The starting design is a 69-residue minibinder that lays an N-terminal loop and two helices across the strands and adjoining loops of an Ig-like domain-containing protein from Neoptera.

Starting design: QQNLNSGVDQESVDRFKRLLRRLERLIAAAGGKEKRKLEKERRRMKAVIKEDEATLKADQEAARRAAQQ

Target: MDFLCFRVTDPPEITLKPKSQQVLNGSVVAFYCAARGDPNPSLYWRKNGKRVSENASRYKLMNFTQPGISLLKIEPVRLQRDNATYECIAENGVGDPVSVEATLTVIEGKSLA

Computed backbone of the complex, before any changes:
């Protein structure tokens, strides 16, 4: 069969961006990211340029492929260790991967602005 | 200070819920093994939404108590 099967493809486009946040030590933080594309994109996270492990004890990754969604939850956040730039990357093999960043600043349990 | 609340926000949860509605449509159109895979994703997504809504509710109650002082 030489059917002209034209695959419809679209490179990834981020449709839900994570938000930069400043939170108290010990809080719960969630970064949401979603992307569309055809094929549906795969999403993953980097923390200061290093890929975030899915099995880290305080880090919970929930990935979905239909549609392309990733949630990175940190419960609880810790001073200094979790201060970082977190990058959501979406890729589907069509064109270049796309990414977006959000920062987390964890502060003391004092009253700080 | 507005940044001292939980890092779970209502807007992001609401958008996540809209993505769940899209998944429901995909499930309705799917069959067989693909449908079962999508139903598993639906279950996982619903669990995340419930957990995050509970966090938001707790944060709203805490903010309400703080405002009454």

All structures and outcomes here come from computation, not from experiment. The binder's loop pairs with the target backbone at A30, helix 1 covers target L16, Y32 and I69, and helix 2 lies along target M62 to Q66 and reaches K73. Each mutant is made from the best design so far, the incumbent, and its substitutions are kept only where stated.

The first mutant carries V8→Y and D52→I. Binder V8, in the loop, grazes target V28, A30 and Y32, while D52, in helix 2, hydrogen-bonds to target Y32 and forms a salt bridge with K73. Predicted affinity comes out far behind the incumbent's. No reliable pose emerges, possibly because isoleucine cannot replace the aspartate's polar bonds.

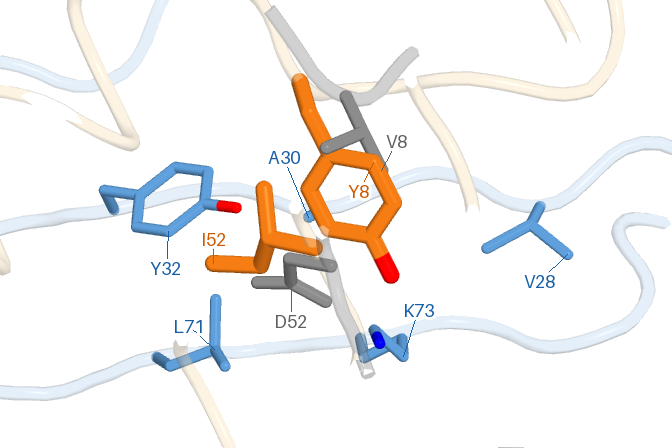
V8→Y and D52→I laid onto the earlier pose near target Y32 and K73, with old side chains gray, new ones orange and target residues blue. Each close-up shows one of several predicted models, with close polar atoms joined by dashes; only those that persist from model to model count as bonds in the text.

R22→Y alters a helix 1 residue that brushes target P67, and R44→M a helix 2 residue that bonds to the target's N63 backbone and rests on F64. In a word, the prediction is worse. Y22 finds no lasting partner, and M44 keeps target F64 but loses the hydrogen bond, a plausible cost.

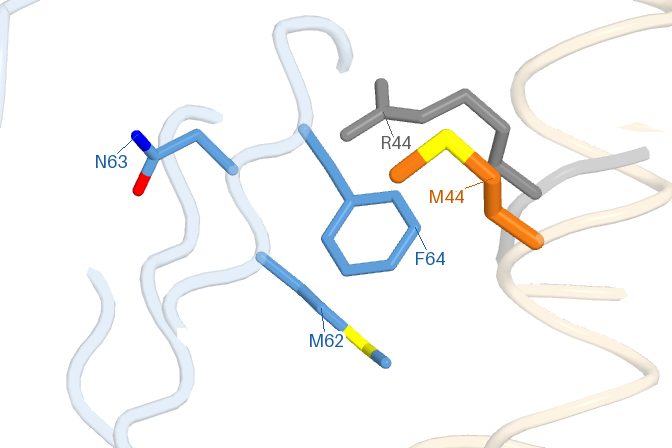
R44→M beside target M62, N63 and F64.

L4→F changes a loop residue lying against target L24 and I107, and D52→G changes the partner of target Y32 and K73. The modelled grip is far looser than before. The binder cannot be placed with confidence; glycine may both forfeit the polar bonds and destabilize the helix.

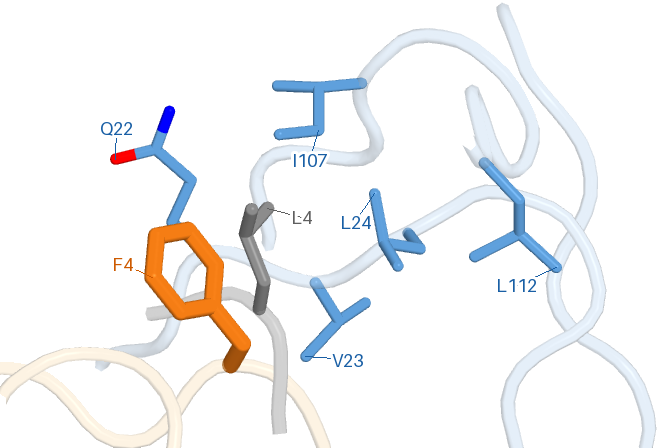
L4→F near target L24 and I107.

N3→Q and S12→T enlarge residues that contact target Q22 and Y32, respectively. Predicted binding is impaired. T12 stays on target Y32, but binder S6 replaces G7 in pairing with target A30, and binder D9 and E11 leave target K19, suggesting that the loop has slipped.

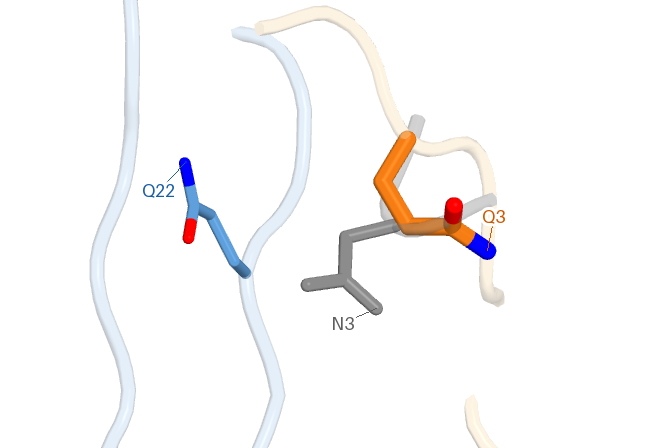
N3→Q beside target Q22.

D9→W replaces a salt-bridge partner of target K19, and R44→W the residue engaging target N63 and F64. Against the incumbent, this mutant loses heavily on computed affinity. No dependable pose is found, perhaps because the bulky rings fit poorly.

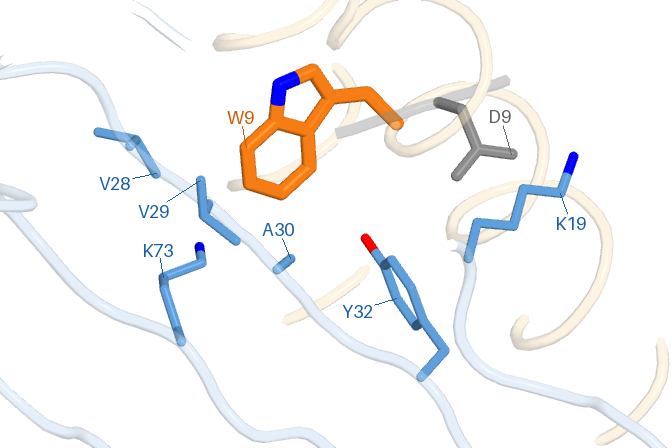
D9→W laid onto the earlier pose near target K19 and Y32.

N5→Q alters a loop residue that skims target V23, and Q60→E a helix 2 residue with no persistent contact. Judged against the incumbent, the predicted hold is firmer, and both substitutions are carried forward. Q5 only brushes target L24 and S27, and E60 remains unengaged, so the contacts do not explain the gain.

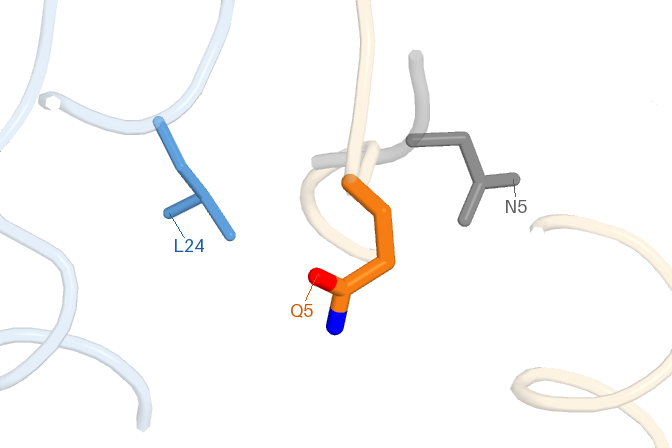
N5→Q beside target L24.

S6→N changes a loop residue in light contact with target V23, S27 and V28, and L19→F a helix 1 residue seated on target P67 and I69. Expected affinity comes out ahead, and this mutant becomes the incumbent. N6 lies against target V28 and bonds to its backbone, while F19 additionally reaches target A34. A better-anchored loop, fuller cover of a nonpolar patch, or both may outweigh some contact lost at target F64 and Q66.

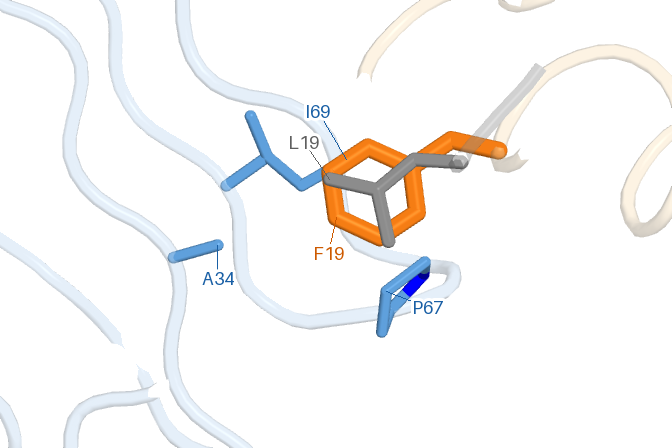
L19→F among target A34, P67 and I69.

Q5→L and D9→L replace loop residues that graze target V23 and rest on target K19, respectively. Put briefly, the prediction is much worse. The binder adopts a different pose, with L9 on target F64 and L5 near T65, as though the more hydrophobic loop prefers another surface.

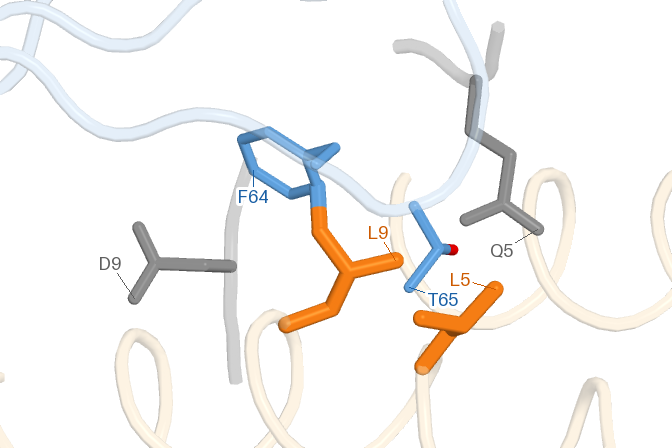
D9→L and Q5→L near target F64 and T65, with the old binder laid onto the new pose.

E51→Q and D52→M neutralize the helix 2 acids paired with target K73; the former also sits near target E75, and the latter bonds to target Y32. The computed grip is looser. Q51 has no steady partner, M52 merely leans on target Y32, and the loop loses its bonds to target V28 and A30. The lysine probably favors a negative charge opposite it.

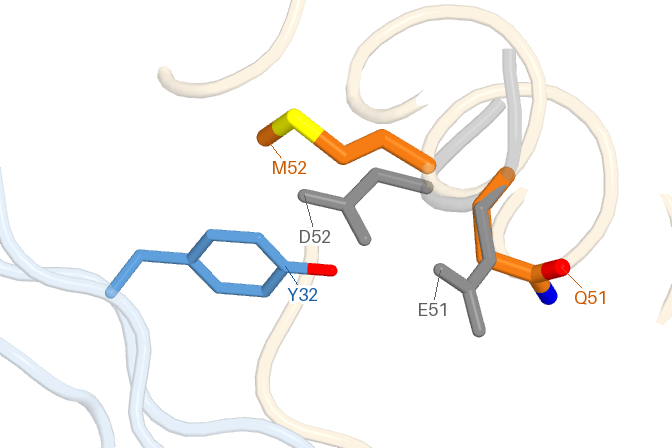
D52→M and E51→Q near target Y32, with the old binder laid onto the new pose.

E11→A trims a helix 1 salt-bridge partner of target K19. E41→A trims a helix 2 residue that lies against target F64 and T65 and bonds to both the side chain and backbone of T65. Modelled binding is impaired. A11 makes no stable contact and A41 retains only target F64, so lost polar bonds are a likely cause.

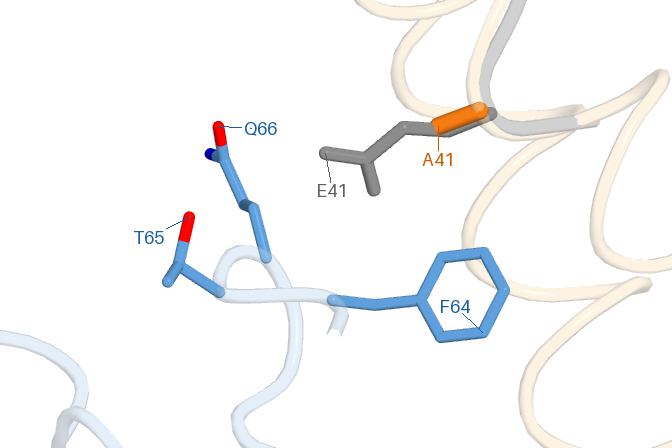
E41→A beside target F64, T65 and Q66.

E41→S and R44→Y change the residues that clasp target N63 to T65. This mutant loses to the incumbent by a wide margin in predicted affinity. S41 hardly reaches target F64 and Y44 moves onto target M62; apparently neither can reproduce the hydrogen bonds.

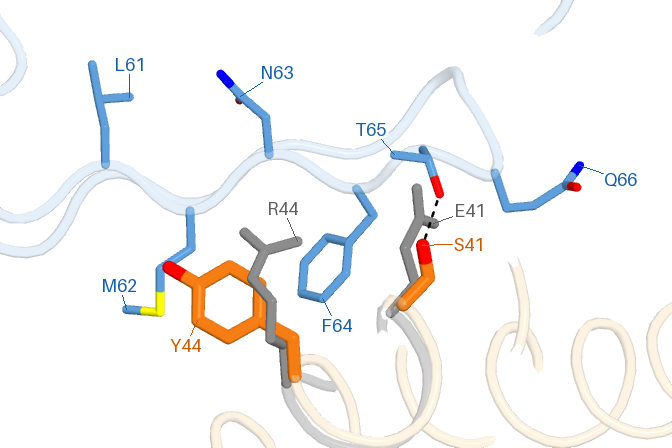
R44→Y and E41→S along target L61 to Q66.

N6→L and R44→F replace residues bonded to the target backbone at V28 and N63, respectively. The expected hold is far looser than the incumbent's. F44 keeps target F64 and L6 skims target Q21 and V23, but both bonds vanish, as does that from binder G7 to target V28. Nonpolar contact seems a poor exchange.

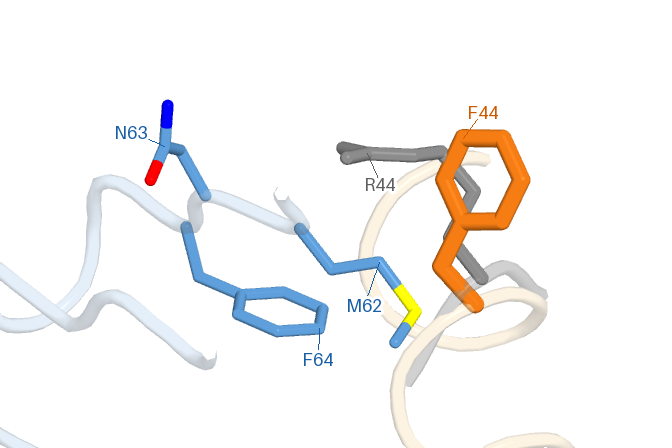
R44→F beside target M62, N63 and F64.

F19→A removes the ring covering target A34, P67 and I69, and D52→M the acid bonded to target Y32 and K73. Computed affinity falls far behind the incumbent's. A19 retains only target P67, M52 rests on target Y32, and binder G7 loses its backbone pairing. The deficit exceeds that of the earlier D52→M mutant, which hints that the ring matters without isolating it.

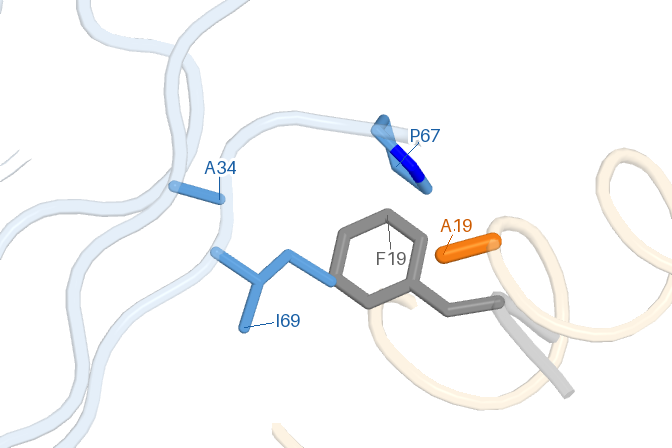
F19→A among target A34, P67 and I69.

G7→L adds a side chain where the loop pairs with target V28 and A30, and E41→L replaces the hydrogen-bonding partner of target T65. In short, the prediction is far worse. No trustworthy pose results; leucine may crowd the backbone pairing and cannot supply the glutamate's bonds.

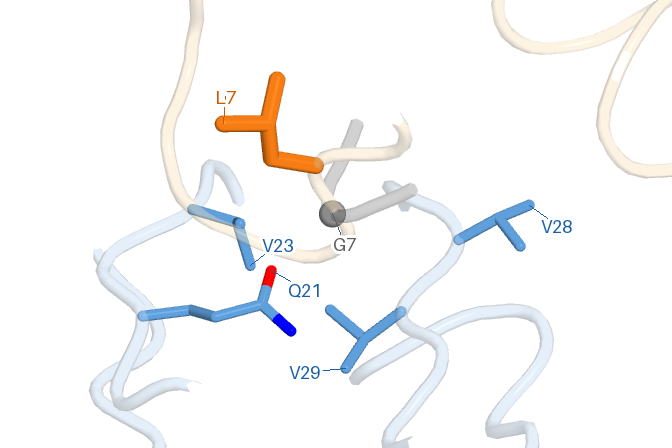
G7→L laid onto the earlier pose near target Q21, V23, V28 and V29.

N6→S reverts the residue bonded to target V28, and R15→F replaces a helix 1 residue that bonds to the target's T15 backbone and touches L16. The predicted grip is much looser. F15 lies against target T15, L16 and A34, while S6 only grazes target V28. The added packing apparently cannot offset the missing hydrogen bonds.

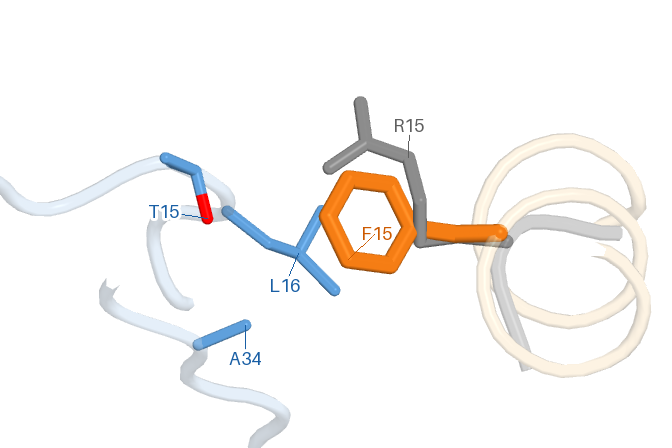
R15→F beside target T15, L16 and A34.

N3→Q lengthens a residue now just brushing target Q22, and E41→K reverses the charge facing target T65. Expected binding is impaired. Q3 has no lasting contact, K41 keeps only target F64, and binder R44 disengages from target N63 and F64, perhaps repelled by the nearby lysine.

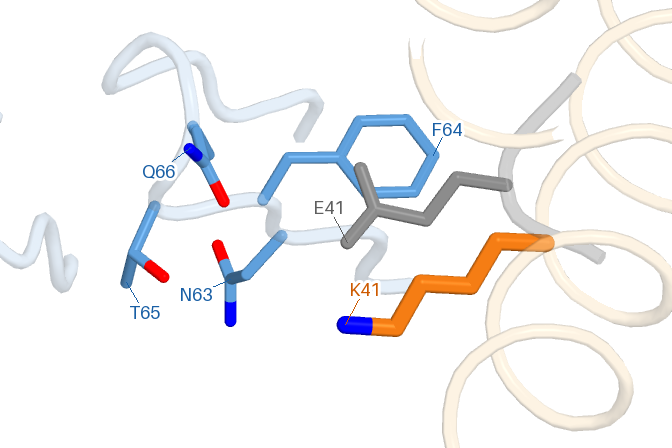
E41→K along target N63 to Q66.

M45→P changes a helix 2 residue resting on target F64, and E51→R the acid near target K73 and E75. Against the incumbent, this mutant loses badly on modelled affinity. P45 still meets target F64, and R51 pairs with target E75 but faces the like charge of K73. Proline may also distort the helix, since binder E41 loses its bond to the target's T65 backbone.

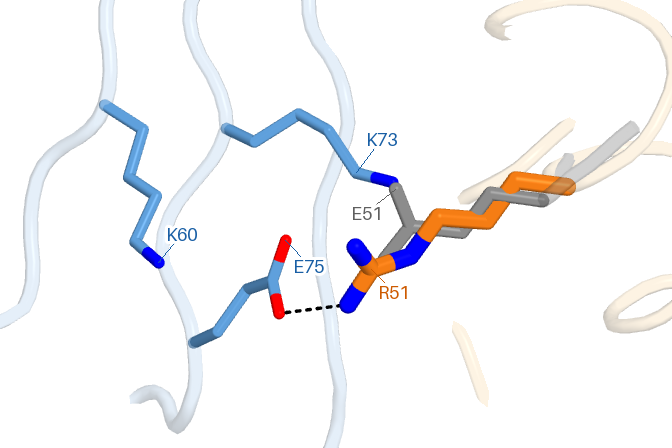
E51→R near target K60, K73 and E75.

E11→V replaces the acid paired with target K19, and R44→K the residue engaging target N63 and F64. The predicted hold is firmer than the incumbent's, and both substitutions are kept. K44 preserves the arginine's contacts, whereas V11 has no steady partner. The salt bridge thus appears dispensable, although the contacts leave the gain unexplained.

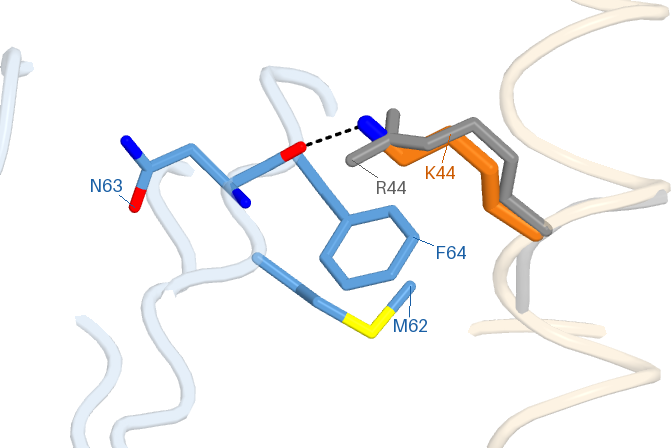
R44→K beside target M62, N63 and F64.

Q2→G alters a loop residue without stable contacts, and E41→D shortens the acid bonded to target T65. Predicted affinity comes out far behind the incumbent's. G2 stays unengaged, D41 keeps only target F64, and binder N6 and G7 lose their bonds to target V28. Aspartate is probably too short to bond as glutamate does.

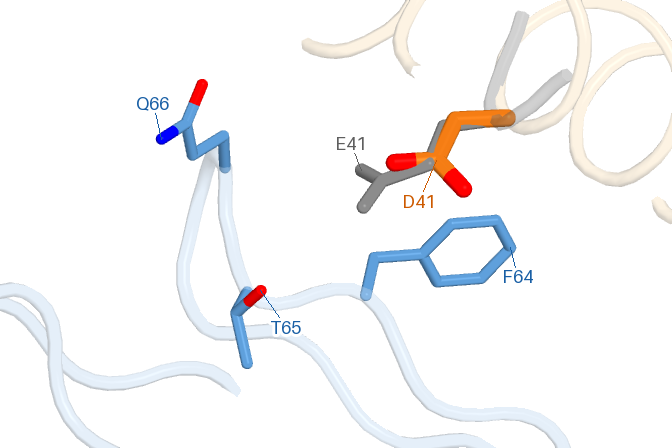
E41→D beside target F64, T65 and Q66.

The best design overall carries N5→Q, S6→N, E11→V, L19→F, R44→K and Q60→E. It is predicted to bind far better than the starting design, through a confidently modelled interface.

Final design: QQNLQNGVDQVSVDRFKRFLRRLERLIAAAGGKEKRKLEKERRKMKAVIKEDEATLKADEEAARRAAQQ

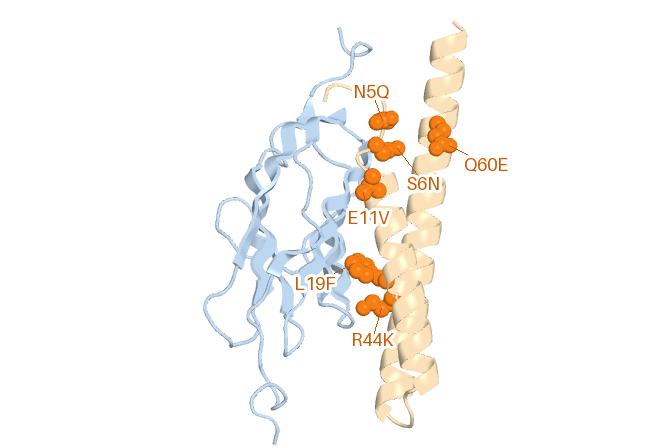
The final complex, with the target pale blue, the binder pale orange and side chains that differ from the start as orange spheres.

Because substitutions come in pairs, preferences at single positions remain inferences. In the binder's loop, the predictions favor asparagine at 6 and glycine at 7, bonded to the target backbone around V28 and A30. In helix 1 they favor arginine at 15 for the target's T15 backbone and an aromatic ring at 19 over target A34, P67 and I69. Binder F16 and V48, never varied, supply further nonpolar contact alongside M45.

In helix 2 they favor glutamate at 41 for target T65, a long, positively charged hydrogen-bond donor at 44 for target N63 and F64, and acids at 51 and 52 facing target K73, with the aspartate also bonding to target Y32. They disfavor hydrophobic replacements at binder 6, 7, 9, 15, 41, 44 and 52, a shorter or positive side chain at 41, and glycine or proline within the contacting stretch of helix 2.